User: The target is the sporulation protein YlmC with a PRC-barrel domain, from Rhizomicrobium.

Target sequence: MPTRSGHTTAILGSKVVGTPVYDSGGEKVGHIQDLMLDKLSDRLVFAVIGIGFSPGIGQRCCPVPWTVLDFDPAKQGYVLALSAQQFRHAPSFGHDELTEDDGARARELTDHFYNAI

Starting nanobody, numbered sequentially: EVQLQASGGGFVQPGGSLRLSCAASGSISSLNSVGWFRQAPGKEREFVSAIILGRKDLSYYADSVKGRFTISRDNSKNTVYLQMNSLRAEDTATYYCAPGWIPLGDDDDDYWGQGTQVTVSS

Here is the predicted structure of the unmutated complex.
Amino acid sequence: MPTRSGHTTAILGSKVVGTPVYDSGGEKVGHIQDLMLDKLSDRLVFAVIGIGFSPGIGQRCCPVPWTVLDFDPAKQGYVLALSAQQFRHAPSFGHDELTEDDGARARELTDHFYNAI
Amino acid sequence: EVQLQASGGGFVQPGGSLRLSCAASGSISSLNSVGWFRQAPGKEREFVSAIILGRKDLSYYADSVKGRFTISRDNSKNTVYLQMNSLRAEDTATYYCAPGWIPLGDDDDDYWGQGTQVTVSS
């Protein structure tokens, strides 16, 4: 599924991983660290944002639905449809926690947040 | 706008219990989530637990505290609680509550507040 500002309907995962991510105010919040797939349905479930360095909390990952990301050619990165203050409230996990209980816990919390906004 | 104040810390023996409070200056239901974090002396601050506030609250716990700690909200008191049971020496830390799950690298004292000290010793 293309982003709102994307120019293609298909993209290789290797082109997505590593791409910087910005909040709606233009401040960098991290990068695309991974993609979370549902291998039974062959669907991309979430883009996984690696949060920038944050001393004391270890590596945190924030799964987001593709519908909140929009590619900005000027920034060469994705822009969240969220401000920094909104993004702070999004569920985040350690990388290993993303697949806990076959990913069900991370999906439940993430869907709950993004369906409420 | 909404300021959060952690309280309820103290001294406790291993195996004991404490309940921490995170009181809001305004309506706590105006926040999407509240997170608990802790920092032991000489260590980095770490995530403990978070609650997503809504029609139905959803909670999450770091593996190190899962099964021992419970996060909850009391709407009538405008407060989020962290009930800590089966406390261990490694739970000794300053505990902070903050609005959200994702602290940013430039967060200041207003975001974290002063915290509340929990000391678990035999």

Expert: Every structure and effect here comes from computational prediction, with nothing measured.

User: Binder L31 rests on target H89, and binder I52 on target L109 and H112. With L31Y+I52L, would the predicted hold be firmer?

Expert: No, far less firm. No reliable pose emerges, so neither replacement can be blamed alone.

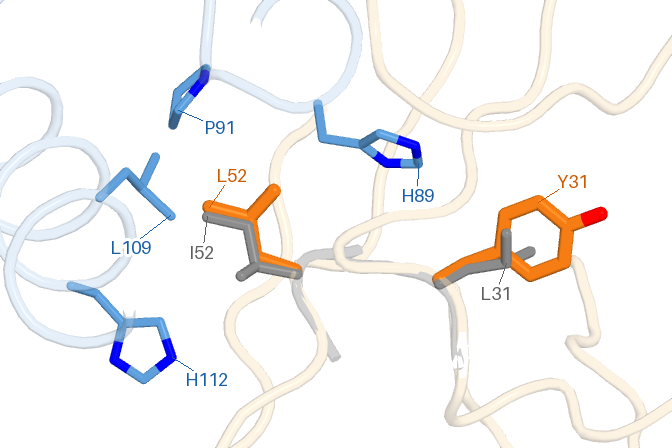
L31Y and I52L overlaid on the earlier pose near target H89, L109 and H112, with old side chains gray, new ones orange and target residues blue. The close-ups each come from a single predicted structure, whose polar contacts are dashed; some don't hold up in repeat predictions, and the text doesn't count them.

User: G100F+I102K+L104D+D107N changes CDR3. G100 grazes target R88 and H89, I102 nestles among target I51, C62, F87, R88 and S92, L104 touches target A84 and R88, and D107 salt-bridges that arginine. Bad news for predicted binding?

Expert: Yes, it suffers badly, with no dependable pose. Putting charges into largely nonpolar contacts may be costly.

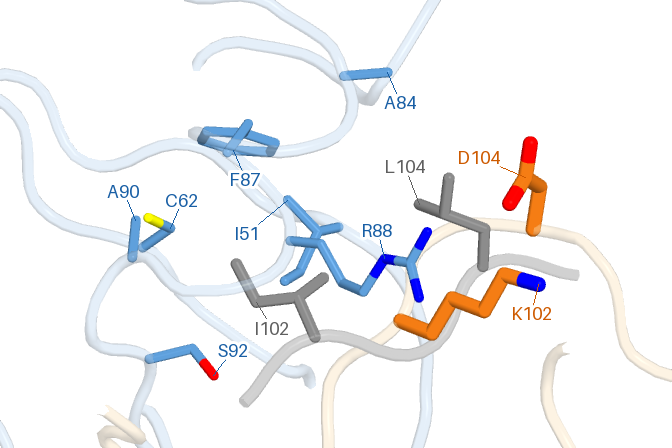
I102K and L104D near target I51, A84, F87 and R88.

User: Should I52L+K56S+D107K+Y111N count as a predicted gain? I52 touches target L109 and H112, K56 skims that histidine, and D107 and Y111 meet target R88.

Expert: No, it is a large predicted loss, and placement is uncertain. K107 might repel the arginine that aspartate attracted.

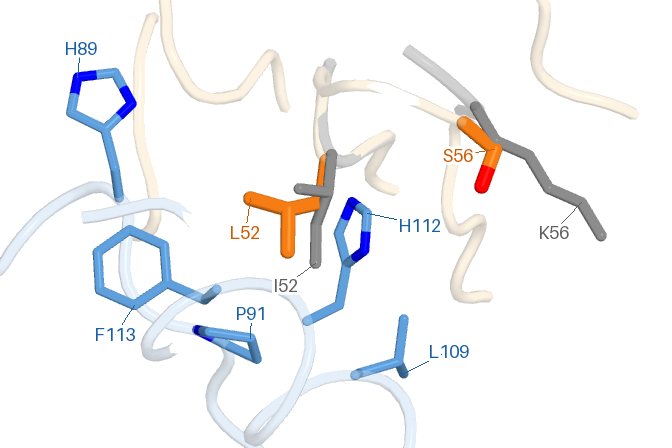
I52L and K56S overlaid on the earlier pose near target L109 and H112.

User: N32 contacts target H89 and F113, P103 brushes target R88, L104 meets target A84 and R88, and G105 grazes target F53. How does N32S+P103G+L104T+G105M affect the modelled bound state?

Expert: It is strongly destabilised, leaving no trustworthy pose. Exchanging proline and glycine residues could reshape CDR3.

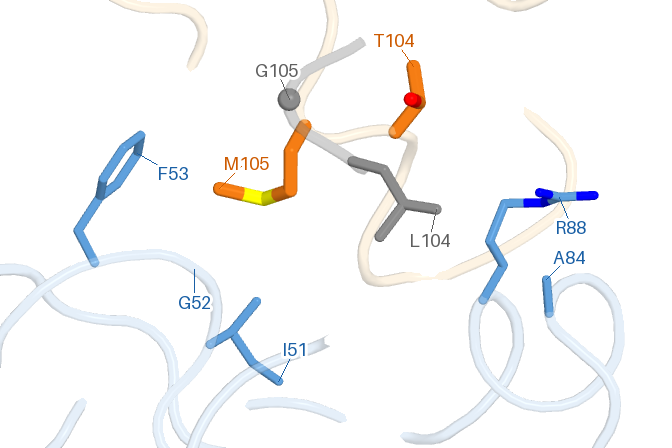
G105M and L104T near target F53, A84 and R88.

User: S33 hydrogen-bonds to target H89, L58 lies against target E108, L109 and H112, I102 fills the pocket by target F87, and P103 brushes target R88. True or false: S33R+L58D+I102L+P103L costs predicted binding.

Expert: True, heavily, and the pose is unresolved. Arginine may crowd target H89, while aspartate may repel target E108.

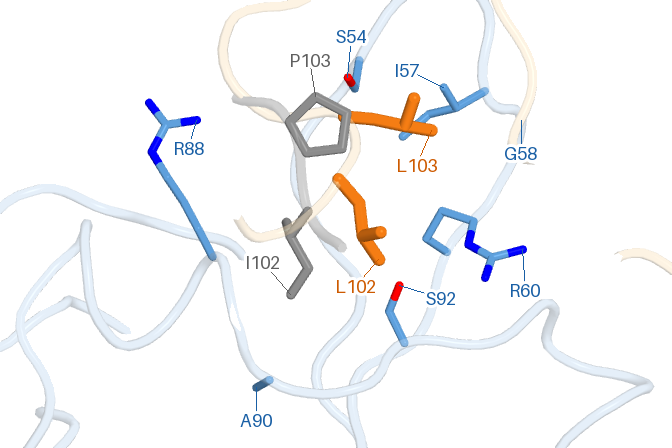
I102L and P103L overlaid on the earlier pose near target I57, R88 and S92.

User: Would I52L+R55K+D106L+Y111W give a firmer predicted grip? I52 touches target L109 and H112, Y111 touches target R88, and R55 and D106 have no lasting partners.

Expert: Yes, firmer, and this becomes the current lead. L52 adds target F113, L106 reaches target P55, W111 stays against target R88, and K55 remains unengaged. Binder P99 gains a backbone hydrogen bond to target H89, and binder W112 meets target I57. Broader nonpolar contact probably helps, though I52L also appears in two losing variants and cannot take sole credit.

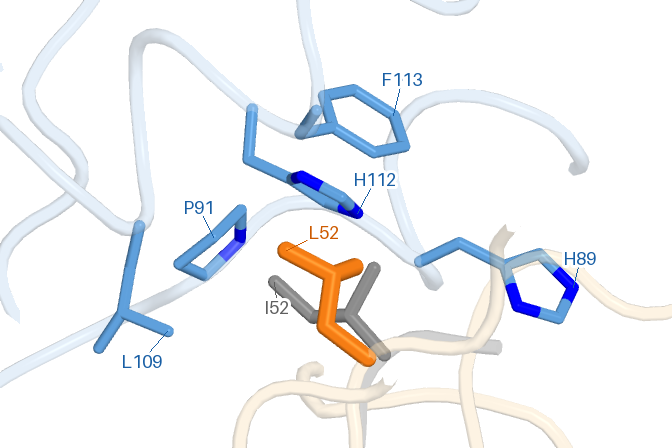
I52L near target L109, H112 and F113.

User: N32 sits against target H89 and F113, and I102 in the pocket lined by target I51, C62 and F87. Is N32Y+I102H bad news for the lead?

Expert: Yes, predicted binding drops sharply, without a credible pose. A polar ring may suit that pocket poorly.

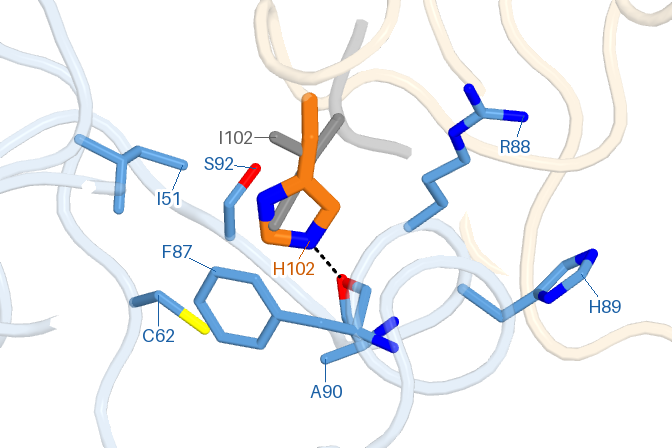
I102H near target I51, C62 and F87.

User: Is N32L+L104D a predicted gain? N32 touches target H89 and F113; L104 touches target A84 and R88, with a backbone hydrogen bond to the latter.

Expert: No, it loses predicted binding. L32 adds target I117 and D104 salt-bridges target R88, but the contact with target A84 goes. Binder L52 trades target F113 for P91, binder F37 leaves target I57, and binder P99 loses its hydrogen bond. The new charge pair apparently cannot offset these losses.

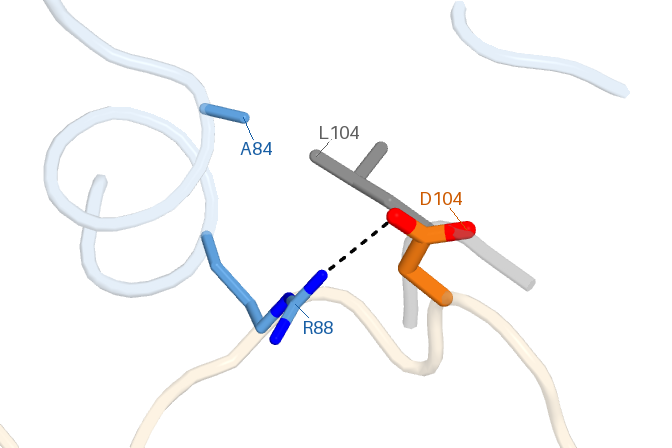
L104D near target A84 and R88.

User: How does N32K+G105S affect the modelled bound state? N32 touches target H89 and F113, and G105 now has no steady partner.

Expert: It is stabilised, and both replacements join the current lead. K32 keeps the same neighbours, S105 has no steady contact, and binder L104 loses its backbone bond to target R88. These contacts do not explain the improvement.

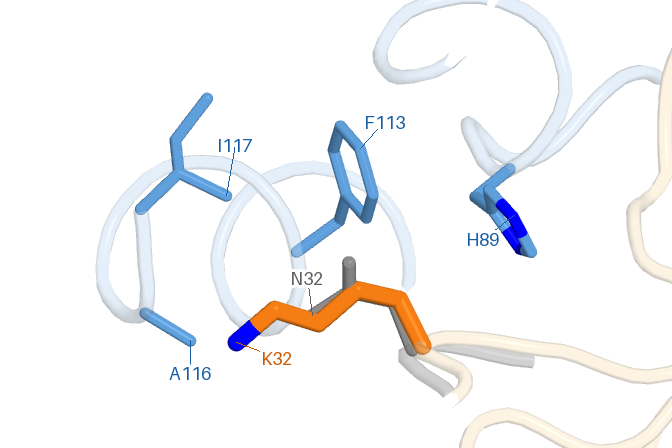
N32K near target H89 and F113.

User: L31, K32 and the P99 backbone meet target H89, K32 also meets target F113, and L106 now rests on target I57. True or false: L31N+K32R+P99F+L106R costs predicted binding.

Expert: True, a great deal, and no pose is convincing. Losing two leucine contacts and proline's backbone restraint could contribute.

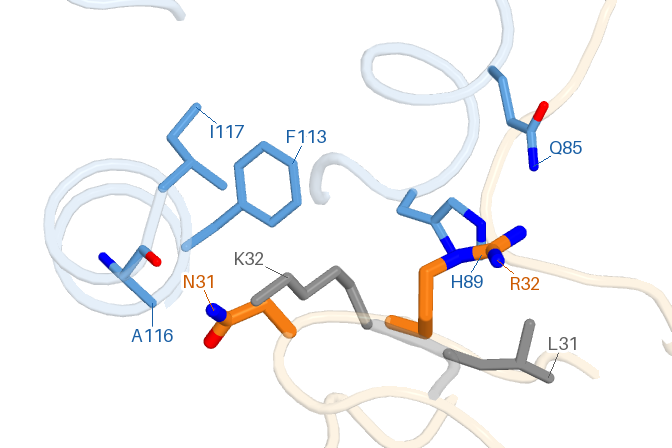
K32R and L31N overlaid on the earlier pose near target H89 and F113.

User: K32 and S33 flank target H89, L52 covers target L109, H112 and F113, and P103 now touches target I57. Would K32H+S33Y+L52W+P103L hold more firmly in the prediction?

Expert: No, much less firmly, with no reliable placement. The larger aromatic side chains may not fit.

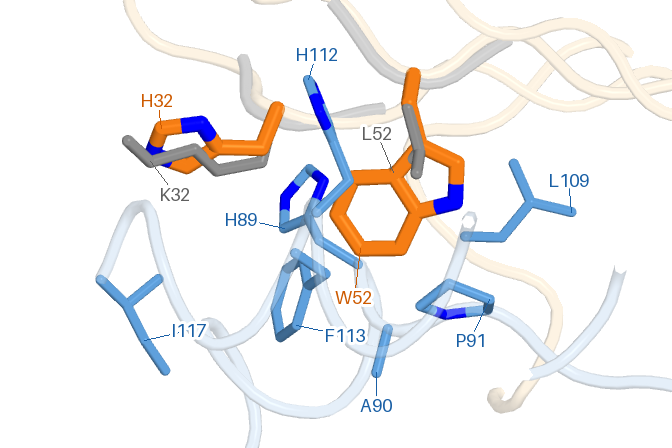
L52W and K32H overlaid on the earlier pose near target H89, L109 and F113.

User: Is L52P+I102L+L104F+D108S bad news? L52 covers target L109, H112 and F113, I102 fills its pocket, L104 touches target A84 and R88, and D108 salt-bridges that arginine.

Expert: Yes, predicted binding suffers. P52 only grazes target L109 and H112, L102 keeps just target F87 and R88, F104 skims target I51, and S108 disengages. Binder D107 takes over the salt bridge, but binder S33 and P99 each lose a hydrogen bond to target H89. The thinner pocket contacts suggest that shape matters alongside hydrophobicity.

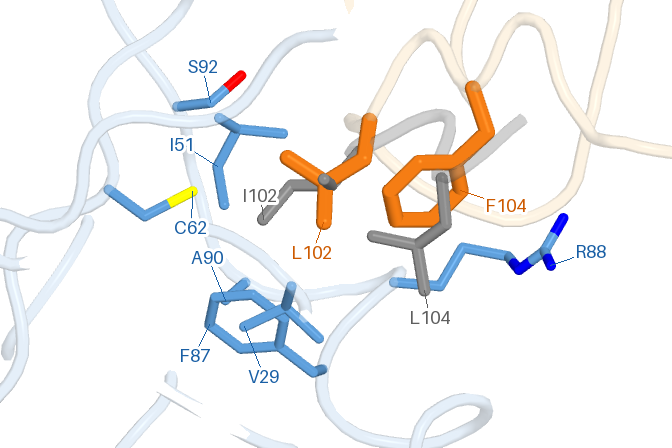
I102L and L104F near target I51, F87 and R88.

User: G100 lightly touches target R88 and H89, and P103 rests on target I57. Does G100P+P103S count as a predicted gain?

Expert: No, it is a large loss, with no dependable pose. Relocating a rigid proline may distort CDR3.

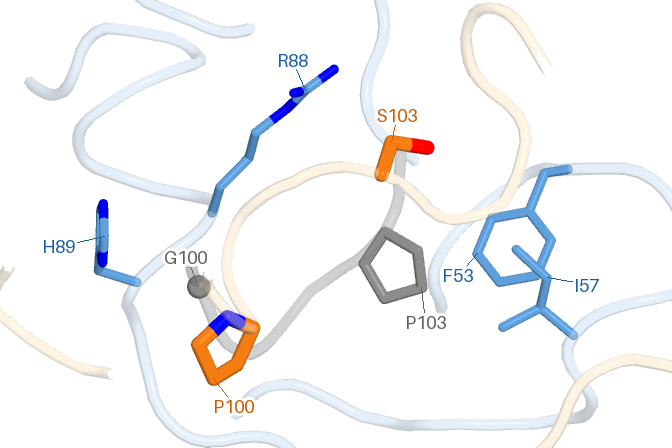
P103S and G100P overlaid on the earlier pose near target I57, R88 and H89.

User: L58 lies against target E108, L109 and H112, and L104 against target A84 and R88. What does L58I+L104D do to the modelled bound state?

Expert: It destabilises it greatly. I58 keeps the same neighbours, while D104 exchanges its packing for a salt bridge to target R88. Binder I102 loses target C62 and A90, and binder Y60 no longer packs against target E97. Again, the charge pair seems a poor substitute for a close fit.

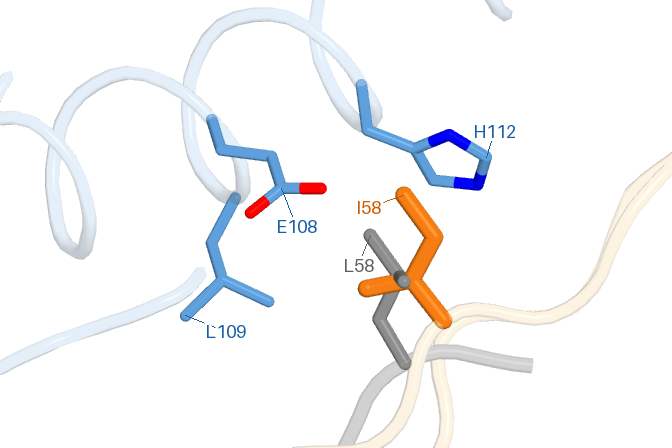
L58I near target E108, L109 and H112.

User: K32 touches target H89 and F113, and I102 sits among target I51, C62 and F87. True or false: K32R+I102K costs predicted binding.

Expert: True, severely, and placement is uncertain. Burying lysine's charge is a plausible cause, though K32R may contribute.

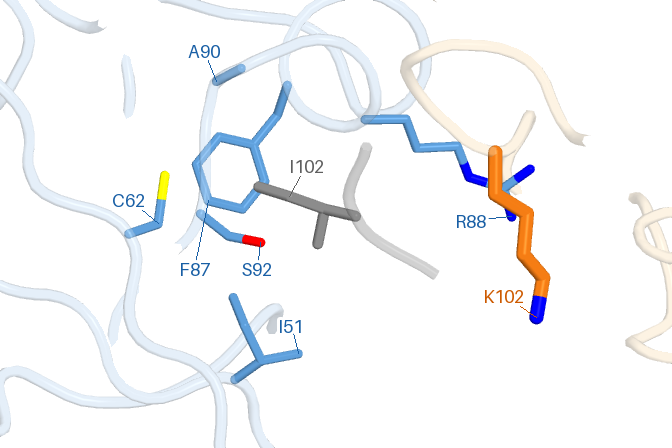
I102K overlaid on the earlier pose near target I51, C62 and F87.

User: S33 hydrogen-bonds to target H89's backbone and ring, and L104 touches target A84 and R88. Would S33T+L104M tighten the predicted hold?

Expert: No, it loosens considerably. T33 keeps the bonds involving backbone but loses the one between side chains, M104 trades target A84 for V29, and binder I102 leaves target A90. Binder E46, K56 and P103 gain backbone hydrogen bonds, which apparently cannot make up for the disturbed central fit.

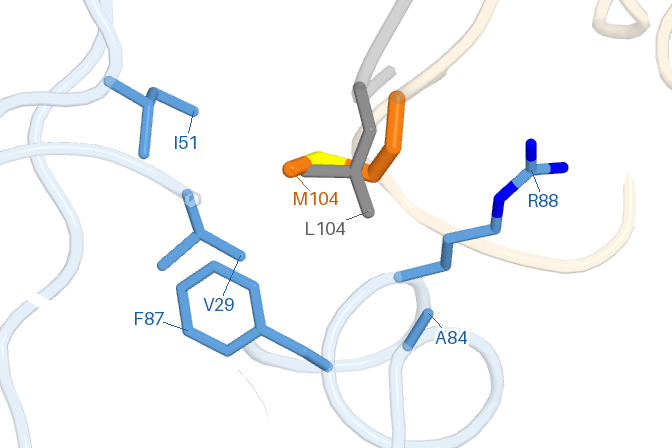
L104M near target V29, A84 and R88.

User: L58 meets target E108, L109 and H112, G100 grazes target R88 and H89, P103 touches target I57, and L104 touches target A84 and R88. Is L58Q+G100I+P103A+L104I bad news?

Expert: Yes, predicted binding falls steeply, with no credible pose. Position 100 may lack room for a side chain.

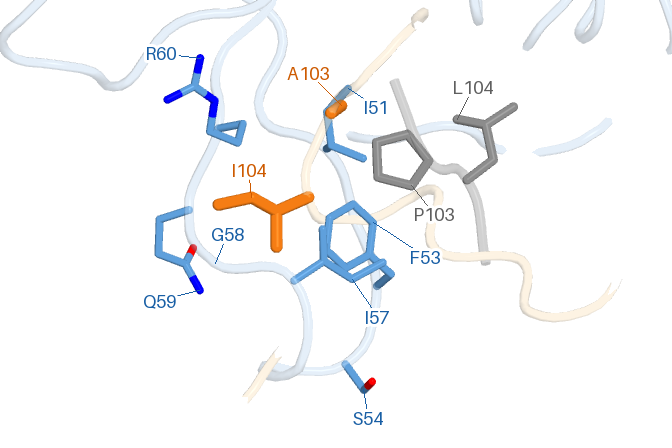
L104I and P103A overlaid on the earlier pose near target I51, F53 and I57.

User: Is S33D+K56T a predicted gain? S33 hydrogen-bonds to target H89, and K56 skims target H112.

Expert: No, it is a large loss, and the pose is unresolved. Aspartate probably cannot reproduce serine's compact hydrogen bonding.

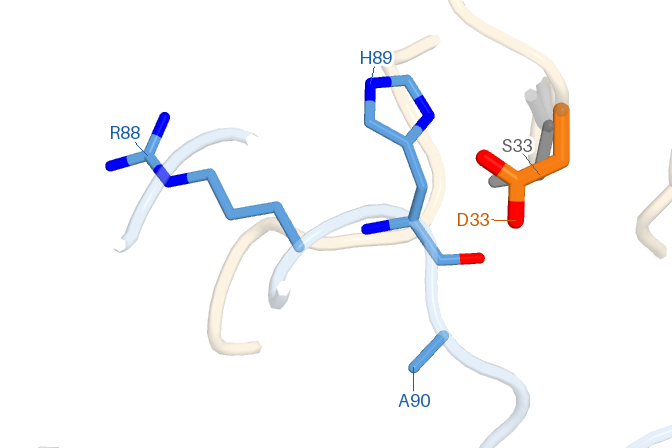
S33D overlaid on the earlier pose near target R88, H89 and A90.

User: K32, S33 and G100 surround target H89, and P103 touches target I57. How does K32S+S33Q+G100R+P103L affect the modelled bound state?

Expert: It is greatly destabilised, without a trustworthy pose. Longer side chains at 33 and 100 may crowd the histidine.

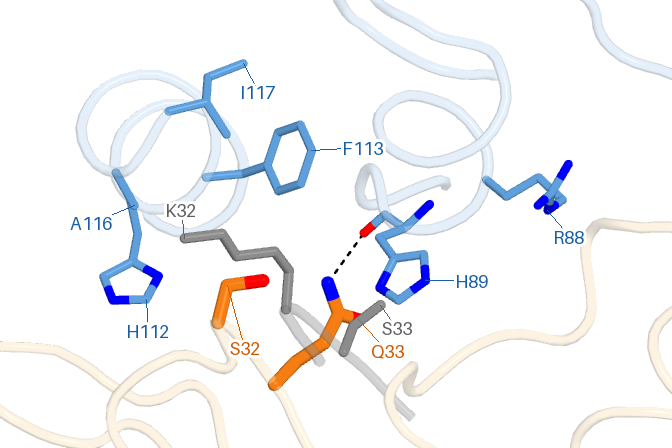
S33Q and K32S near target H89 and F113.

User: Which design comes out best, and what does this target want?

Expert: The best carries N32K+I52L+R55K+G105S+D106L+Y111W. Its predicted binding is far better than the start's, with a moderately confident interface.

Final sequence: EVQLQASGGGFVQPGGSLRLSCAASGSISSLKSVGWFRQAPGKEREFVSAILLGKKDLSYYADSVKGRFTISRDNSKNTVYLQMNSLRAEDTATYYCAPGWIPLSLDDDDWWGQGTQVTVSS

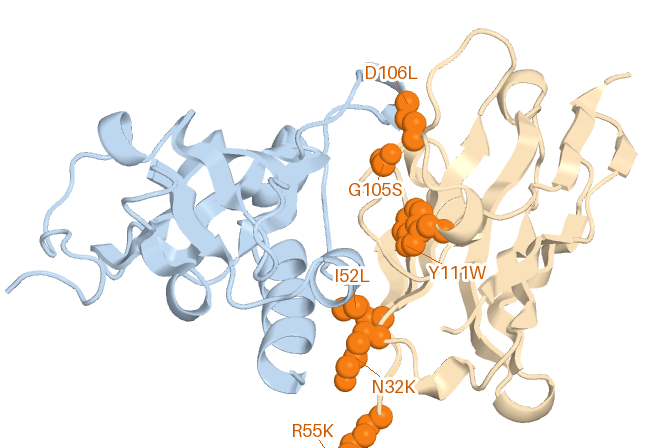
The final complex, with the target pale blue, the binder pale orange and changed side chains as orange spheres.

The predictions favor a close fit around target R88 and H89. Binder S33 offers the histidine a small hydroxyl group, W101 and I102 bond to the arginine's backbone, and I102 fills the pocket by target I51, C62 and F87. Binder L104, W111 and the acidic D108 flank that arginine, while K32 lies against target H89 and F113.

They also favor nonpolar cover: binder L52, L58 and Y60 on the target helix around L109, and P103, L106 and W112 on target I57. At the edge, binder Y60 hydrogen-bonds to target E97, and binder K66 pairs with target E100.

Avoid enlarging binder S33 or G100, putting charge at 102 or 104, or removing P103. Even conservative replacements at 33, 58, 102 and 104 appear only in variants predicted to bind worse, although each comes with other changes, so individual blame remains an inference.